# Swapping residues in an antibody Fv against a MarR family regulator

The target was a bacterial transcriptional regulator of the MarR family.

Target sequence: MDIDYDTGYFVTRTARAFMRVAEAQLRPLGLGVAHIPVLVCLAEEGALTQTEIAQRTHVEQPTAAALLQRMDRAGLIERSPDPRDRRATRIRLSARAEKLLPRALELLGQSNDEATAGLSSKEIETLHGLLRRALANLAAMTDEQS

Starting Fv, numbered sequentially along each chain: VH: QVQLQESGPGLVKPSETLSLTCTVSGFNISIFDLHWVRQAPGKGLEWLGVISYSGRTYYNTPFTSRLTISVDTSKNQFSLKLSSVTAADTAVYYCARAGGFTIQHWGQGTLVTVSS VL: EIVLTQSPDFQSVTPKEKVTITCRASQSVANYLHWYQQKPDQSPKLLIKHASQLVSGIPSRFSGSGSGTDFTLTINSLEAEDAATYYCQQGLMAPWTFGQGTKLEIK

Here is the predicted structure of the unmutated complex.
Amino acid sequence: MDIDYDTGYFVTRTARAFMRVAEAQLRPLGLGVAHIPVLVCLAEEGALTQTEIAQRTHVEQPTAAALLQRMDRAGLIERSPDPRDRRATRIRLSARAEKLLPRALELLGQSNDEATAGLSSKEIETLHGLLRRALANLAAMTDEQS
Amino acid sequence: QVQLQESGPGLVKPSETLSLTCTVSGFNISIFDLHWVRQAPGKGLEWLGVISYSGRTYYNTPFTSRLTISVDTSKNQFSLKLSSVTAADTAVYYCARAGGFTIQHWGQGTLVTVSS
Amino acid sequence: EIVLTQSPDFQSVTPKEKVTITCRASQSVANYLHWYQQKPDQSPKLLIKHASQLVSGIPSRFSGSGSGTDFTLTINSLEAEDAATYYCQQGLMAPWTFGQGTKLEIK
Repeated sequence: MDIDYDTGYFVTRTARAFMRVAEAQLRPLGLGVAHIPVLVCLAEEGALTQTEIAQRTHVEQPTAAALLQRMDRAGLIERSPDPRDRRATRIRLSARAEKLLPRALELLGQSNDEATAGLSSKEIETLHGLLRRALANLAAMTDEQS
Repeated sequence: QVQLQESGPGLVKPSETLSLTCTVSGFNISIFDLHWVRQAPGKGLEWLGVISYSGRTYYNTPFTSRLTISVDTSKNQFSLKLSSVTAADTAVYYCARAGGFTIQHWGQGTLVTVSS
Repeated sequence: EIVLTQSPDFQSVTPKEKVTITCRASQSVANYLHWYQQKPDQSPKLLIKHASQLVSGIPSRFSGSGSGTDFTLTINSLEAEDAATYYCQQGLMAPWTFGQGTKLEIK
């Protein structure tokens, strides 16, 4: 059964299609879509703790811990003791990840341009704003339910 | 140490093109969104436009026909060109790097005066 | 375009007082509302991001609240160095917009 007028259905279906394209584009680099938010926030901030990464990428602590462990094994991050708190570990991009990230973002940008072909800059910015509003509403519903 | 510095002529004649360059250091220019903001003397901040990490641009409505933002990754620079200037374009011009839908890093600003 | 309206435009204040500045958006910006401080002849400086998140290195006397269309910046115990102009900015969608500014001066 097709649900042609349901916002949740179309958003979900669109997200799955984007994920499939992005995973295919990133695979030759040894990257997955889940790595990208972590790589970007580390590029922005230099070094962060696991807690800070989880907060910035909007994931739960166990999920962030598992992802970072896999990224460490893949040589994408480096850990060091936090000089201000010996119980904390600071995480930064490895040299390999610093080299890979610009290419990864280029490939994702090209795919996004193809997916939005025929949309004006104004239409794209409107789409982003509408999605951000919807996401905020959904986040509030989850916090209220839990 | 993220740094951005504007450079270019401080005086531009009416009807000519205002051209500024922002030189950056401490980050890879090709993975961030880059903005221009201006402030007329004694006035508030006015957002001019952005060039995304992927090269897509968005210009504020009053400037869509006059503004060009471009990037030269080999020089770690991005630029602003504003054509057909008038006295109303006299302002301090800031280049900036955005993150998290905010402008976290600002250049020092450069005053451009449009006068005969 | 999303218009941001700040209140007041100007306020003369005494040190150690509590100061409140408001920002109203013409349509919902969710929590994509940010606050900047600008001192004379300086670039703006980000204080508060996403309505209420204090930026690292900013004194704890600064706080922000609100969501949707109504936002508040609070300075709990004003210090002399807080004399500046304050701007709100929405990052929900381009064109990004700033409020007109609120100038604080010390008596």

All structures and binding changes here came from computer prediction, and none was measured at the bench.

## Mutant 1: VH N28->Y, VL S28->E and VL A94->K

VH N28 in CDR-H1 grazed target P102. The backbones of VL S28 in CDR-L1 and VL A94 in CDR-L3 hydrogen-bonded to target R133 and E125, respectively, and the alanine also rested against E125. Together the swaps gave a large predicted loss relative to the starting Fv. The mutant could not be placed reliably on the target, and no single swap could be blamed.

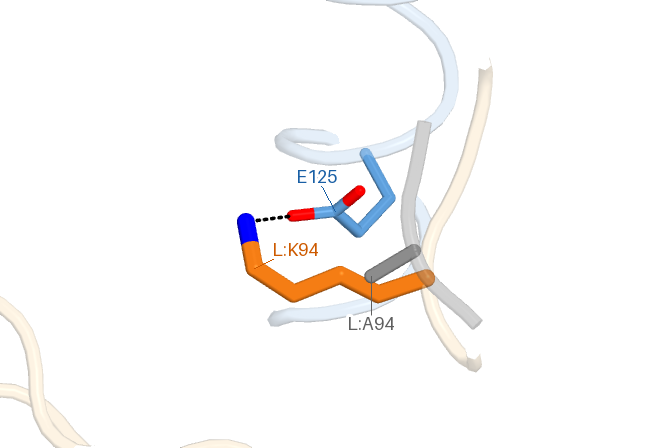
VL A94->K beside target E125, with the old side chain in gray, the new one in orange and the target in blue. Each close-up shows one of several predicted models, with close polar atoms joined by dashes; a bond that most other predictions lack is treated as absent in the text.

## Mutant 2: VL M93->F

VL M93 in CDR-L3 lay against target G129. Phenylalanine was computed to be strongly unfavorable, and no dependable binding geometry emerged. A glycine lets neighbors come close to the helix backbone, so a flexible methionine may have fitted where a rigid ring could not.

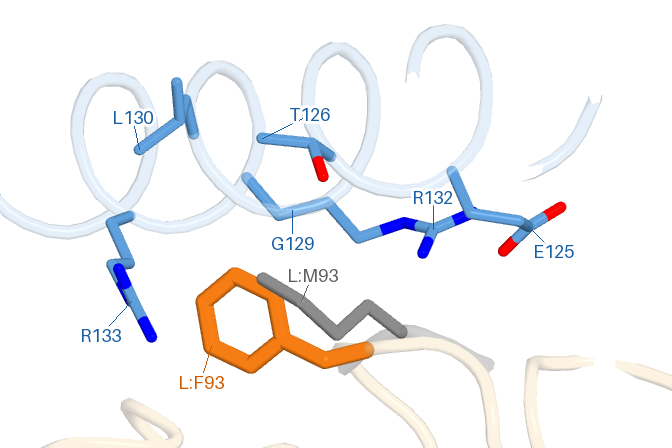
VL M93->F, superimposed near target E125, T126, G129, L130, R132 and R133.

## Mutant 3: VH Q104->R

In CDR-H3, VH Q104 made only glancing contact with target E45. The swap brought a large predicted loss. Arginine near a glutamate might look attractive, but the modelled complex was too uncertain to show any pairing, and the original contact did not explain the result.

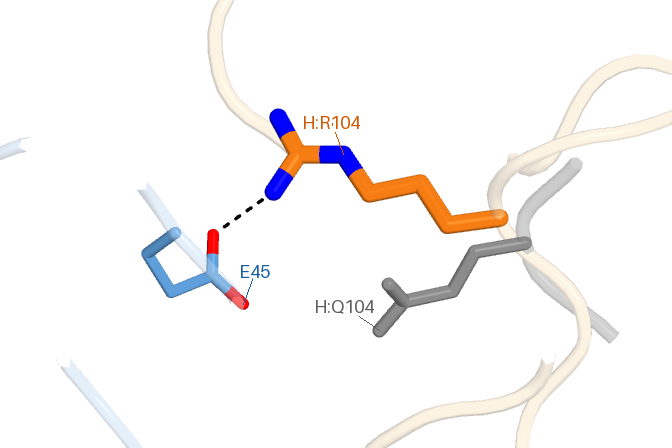
VH Q104->R next to target E45.

## Mutant 4: VH G100->D

VH G100, also in CDR-H3, just brushed target E44. Aspartate was computed to be favorable, and this mutant became the running best.

The new side chain leaned on target R56 and formed a salt bridge with it, while VH R97 gained a hydrogen bond to the backbone of target E44. The likely benefit was a negative charge reaching an arginine that glycine had no side chain to engage.

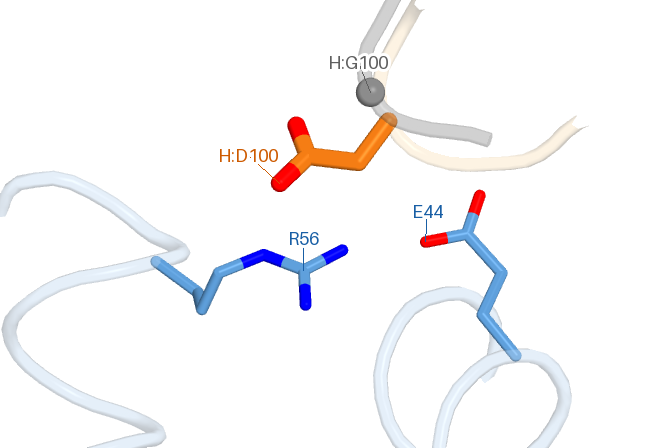
VH G100->D with target E44 and R56.

## Mutant 5: VH F32->I and VH D100->I

VH F32 in CDR-H1 sat against target A43 and E44, and VH D100 held the salt bridge to target R56. The result was a predicted loss against the running best.

Neither isoleucine kept a consistent contact, and the bond from VH R97 to target E44 disappeared. Isoleucine has neither the ring's reach nor the aspartate's charge, so either swap could have contributed.

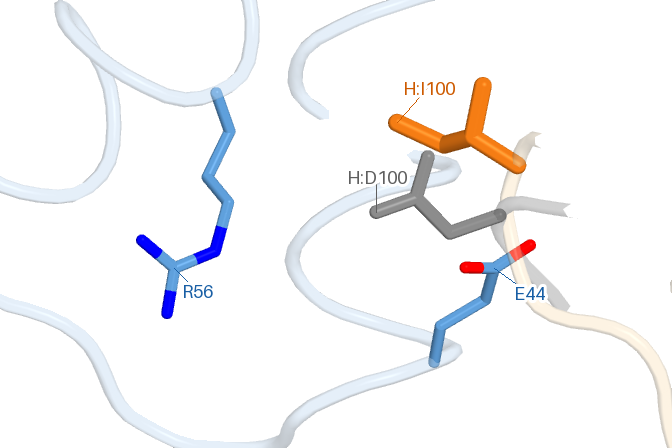
VH D100->I with target E44 and R56.

## Mutant 6: VH D100->Y and VL A30->W

VH D100 was paired with target R56, while VL A30 in CDR-L1 scarcely reached target A136. Putting aromatics at both positions was computed to be highly unfavorable. The complex had no trustworthy arrangement, which left the missing charge and the added bulk as untested explanations.

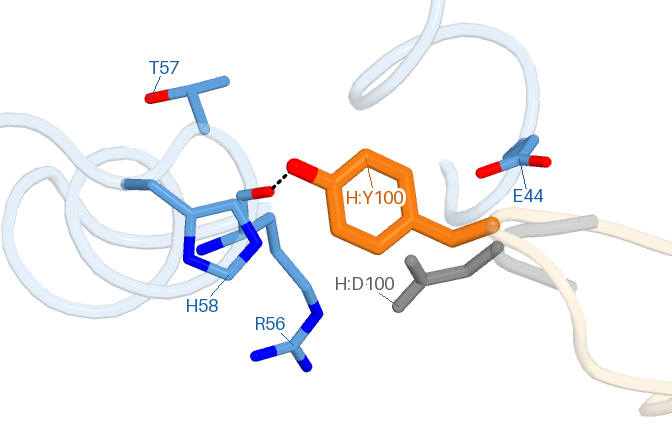
VH D100->Y among target E44, R56, T57 and H58.

## Mutant 7: VH D100->P, VH F101->E and VL A94->K

Beforehand, VH D100 bridged to target R56, its CDR-H3 neighbor F101 lay on target R132, and VL A94 touched target E125 and bonded to it through the backbone. The combination produced a predicted gain, and all three swaps entered the running best.

VH P100 gave up the old bridge but made a backbone hydrogen bond to target R132, and VH E101 formed a salt bridge with that arginine. VL K94 kept the alanine's contacts and added a salt bridge to target E125. Nearby, VL A30 settled against target R133 and VL Y32 bonded to the backbone of target R132. Contacts from VH R56, VH T57 and VL Q27 to target I124, S121 and R133, respectively, were lost.

Better charge matching plausibly outweighed those losses, although no swap was isolated. VL K94 had also been in mutant 1, so that loss probably depended on the accompanying residues.

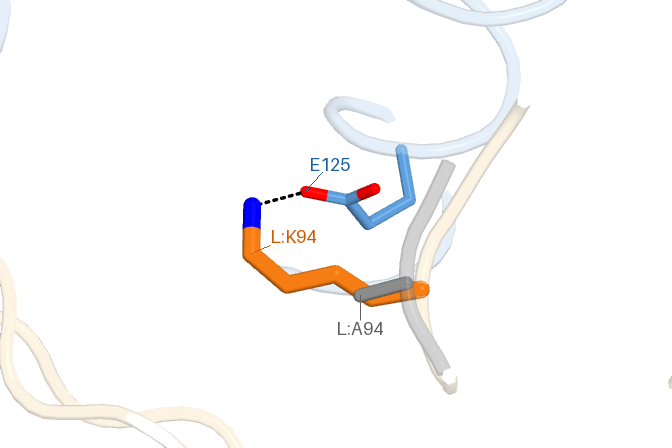
VL A94->K alongside target E125.

## Mutant 8: VH I31->L, VH F32->Y and VH Y58->D

VH I31 in CDR-H1 nestled against a hydrophobic patch formed by target L101, P102 and L105. VH F32 met target A43 and E44, and VH Y58 in CDR-H2 covered target S121 and E125. A large predicted loss followed, with no reliable placement of the Fv.

The aspartate may have been repelled by target E125. The two conservative CDR-H1 swaps could also have spoiled a close fit.

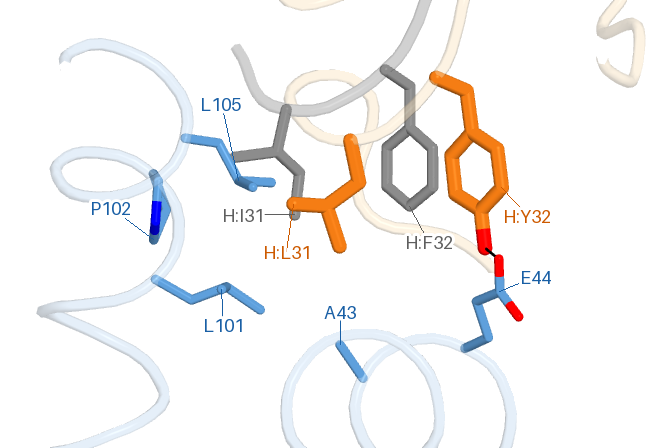
VH I31->L and F32->Y with target A43, E44, L101, P102 and L105.

## Mutant 9: VL L92->E

VL L92 in CDR-L3 fitted against target G129, R132 and R133, and its backbone hydrogen-bonded to R132. This single swap was computed to be very unfavorable.

The new contacts could not be established. Leucine probably suited the spot because it covered the glycine and the nonpolar stems of the arginines. Nearby positive charges do not necessarily repay the cost of partly burying a carboxylate.

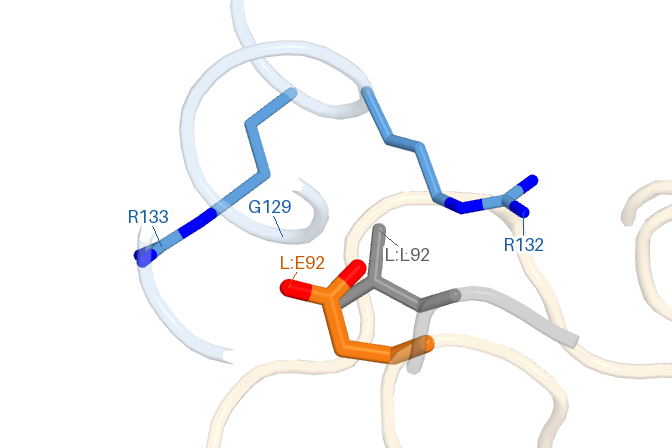
VL L92->E with target G129, R132 and R133.

## Mutant 10: VH Y53->L, VL A30->I and VL Y32->L

VH Y53 in CDR-H2 rested on target L105, and VL A30 on target R133. VL Y32 in CDR-L1 lay along target R132 and bonded to its backbone. The predicted loss for this set was large.

VL I30 reached target R133 and A136, but VH L53 hardly met target L105. VL L32 still touched target R132 without the hydrogen bond, and VL L92 lost both its contact with target G129 and its bond to R132. The tyrosines may have supplied reach and, in VL, a hydroxyl that leucine could not replace.

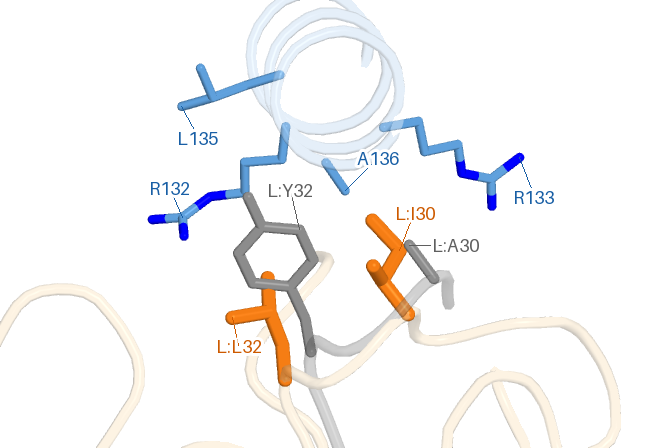
VL A30->I and Y32->L near target R132, R133, L135 and A136.

## Mutant 11: VH R56->K and VH Y58->K

In CDR-H2, VH R56 formed a salt bridge with target D113, and VH Y58 contacted target S121 and E125. The pair of lysines was computed to be unfavorable.

VH K56 preserved the bridge, whereas VH K58 found no stable partner. VL Q53 picked up target Q145, but VL L92 lost its bond to target R132 and VL K94 its bridge to target E125. That pattern suggested lost packing at VH position 58, without ruling out the other swap.

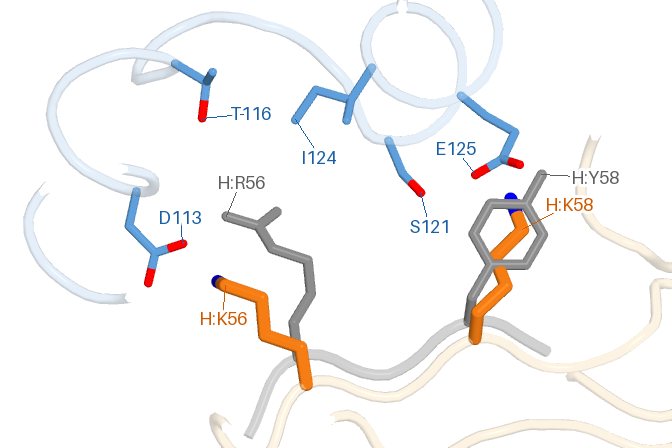
VH R56->K and Y58->K with target D113, T116, S121, I124 and E125.

## Mutant 12: VH P100->D, VL L92->Q and VL M93->Y

The backbones of VH P100 and VL L92 both bonded to target R132. The leucine also lay against target G129, R132 and R133, and VL M93 now rested on target E125. These swaps led to a steep predicted loss.

VH D100 had no lasting contact here. VL Q92 bonded to the backbone of target G129, kept the R132 bond and touched R133, while VL Y93 lay on G129. VH Y58 left target S121, VL A30 left target R133, and VL K94 lost its backbone bond to target E125. Given mutants 2 and 9, the CDR-L3 swaps were the likelier cause.

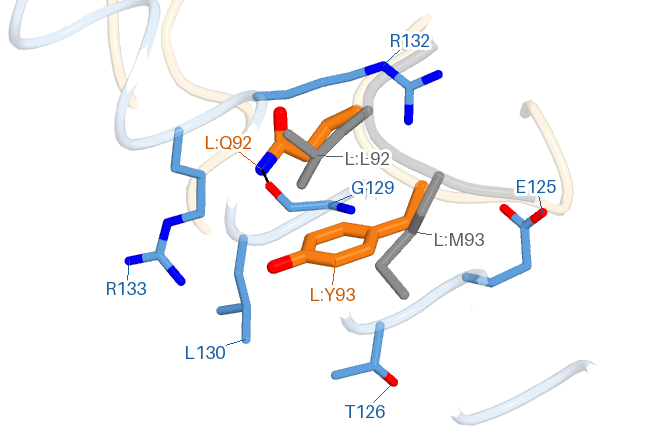
VL L92->Q and M93->Y beside target E125, T126, G129, L130, R132 and R133.

## Mutant 13: VH Y58->M

The ring of VH Y58 spanned target S121 and E125. With methionine, predicted binding was essentially unchanged, and the running best kept its tyrosine.

VH M58 still contacted target E125, suggesting that a sizable uncharged side chain was enough. The salt bridge from VL K94 to target E125 vanished without evident cost, so it may not have been essential.

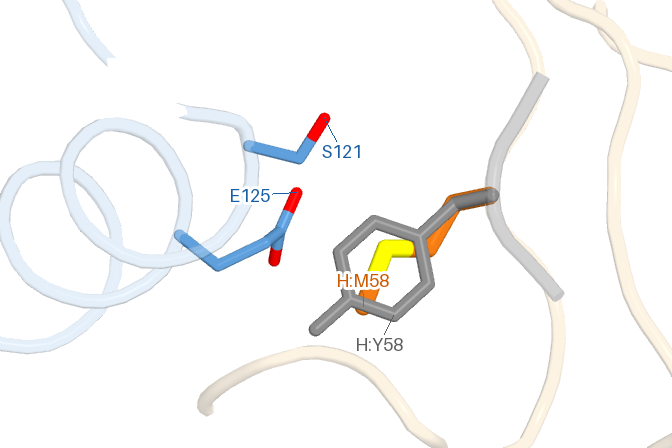
VH Y58->M with target S121 and E125.

## Mutant 14: VH P100->D and VL G91->Y

VH P100 had its backbone bond to target R132, which VL G91 in CDR-L3 only skimmed. The two swaps yielded a predicted gain and were carried into the running best.

VH D100 again lay against target R56 in a salt bridge, and its backbone bonded to target E44. VL Y91 made a backbone hydrogen bond to target R132. VL Q27 regained its bond to target R133 as VL A30 lost contact there. The pair seemingly let the Fv hold target R56 while staying engaged with R132. Mutant 4 supported a role for the aspartate, but the tyrosine's share was not isolated.

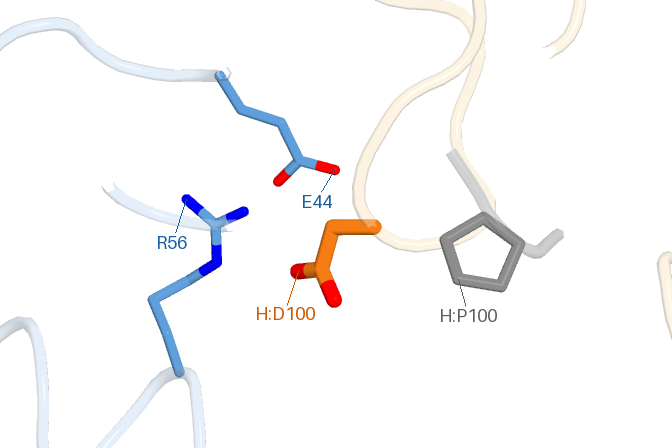
VH P100->D, superimposed near target E44 and R56.

## Mutant 15: VH F32->N, VH E101->K and VL L92->E

VH F32 touched target E44, and VH E101 was paired with target R132. VL L92 sat against target G129 and R133, with its backbone bonded to R132. The mutant was computed to be far less favorable than the running best, and its position on the target was unresolved.

VL L92->E had already caused a large predicted loss alone. A positive charge facing target R132 and the removal of the VH F32 ring may have added to it.

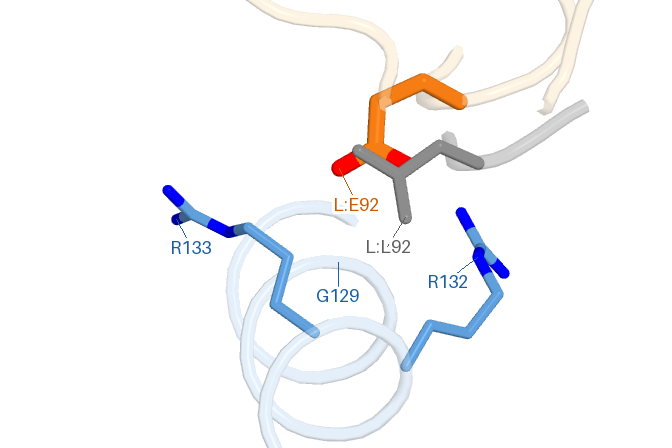
VL L92->E near target G129, R132 and R133.

## The overall best design and what the predictions favor

Mutant 14 was the overall best, carrying VH G100->D, VH F101->E, VL G91->Y and VL A94->K. Its predicted gain over the start was large, and its interface was modelled with moderate confidence.

Final Fv: VH: QVQLQESGPGLVKPSETLSLTCTVSGFNISIFDLHWVRQAPGKGLEWLGVISYSGRTYYNTPFTSRLTISVDTSKNQFSLKLSSVTAADTAVYYCARAGDETIQHWGQGTLVTVSS VL: EIVLTQSPDFQSVTPKEKVTITCRASQSVANYLHWYQQKPDQSPKLLIKHASQLVSGIPSRFSGSGSGTDFTLTINSLEAEDAATYYCQQYLMKPWTFGQGTKLEIK

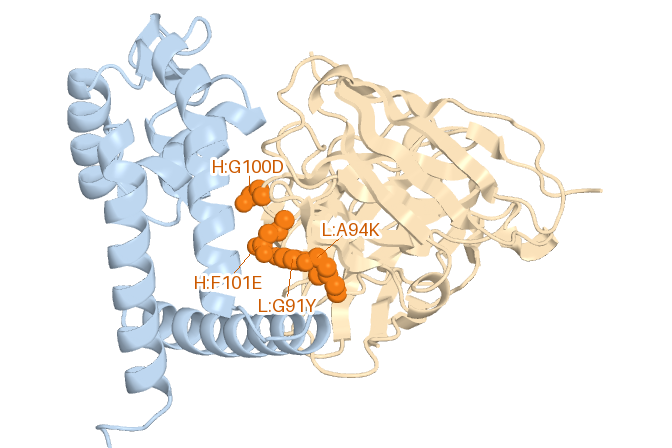
The whole final complex, with the target in pale blue, the Fv in pale orange and side chains that differ from the start as orange spheres.

The predictions favored matching the charges on the target's helices: aspartate at VH 100 for target R56, glutamate at VH 101 for target R132, and positive side chains at VH 56 and VL 94 for target D113 and E125. Only the aspartate showed a benefit in isolation.

They also favored keeping the packing around those pairs. The clearest cases were VL L92 and M93, nonpolar and nonaromatic side chains along the target helix from E125 to R133. Combined swaps gave weaker support to VH I31 and Y53 near target L105, VH F32 at target E44, and VL Y32 and Y91 at target R132. VH 58 accepted either tyrosine or methionine.

The predictions argued most directly against glutamate at VL 92, an aromatic ring at VL 93 and arginine at VH 104. Less directly, they disfavored a charge at VH 58, lysine at VH 101, and isoleucine or tyrosine at VH 100.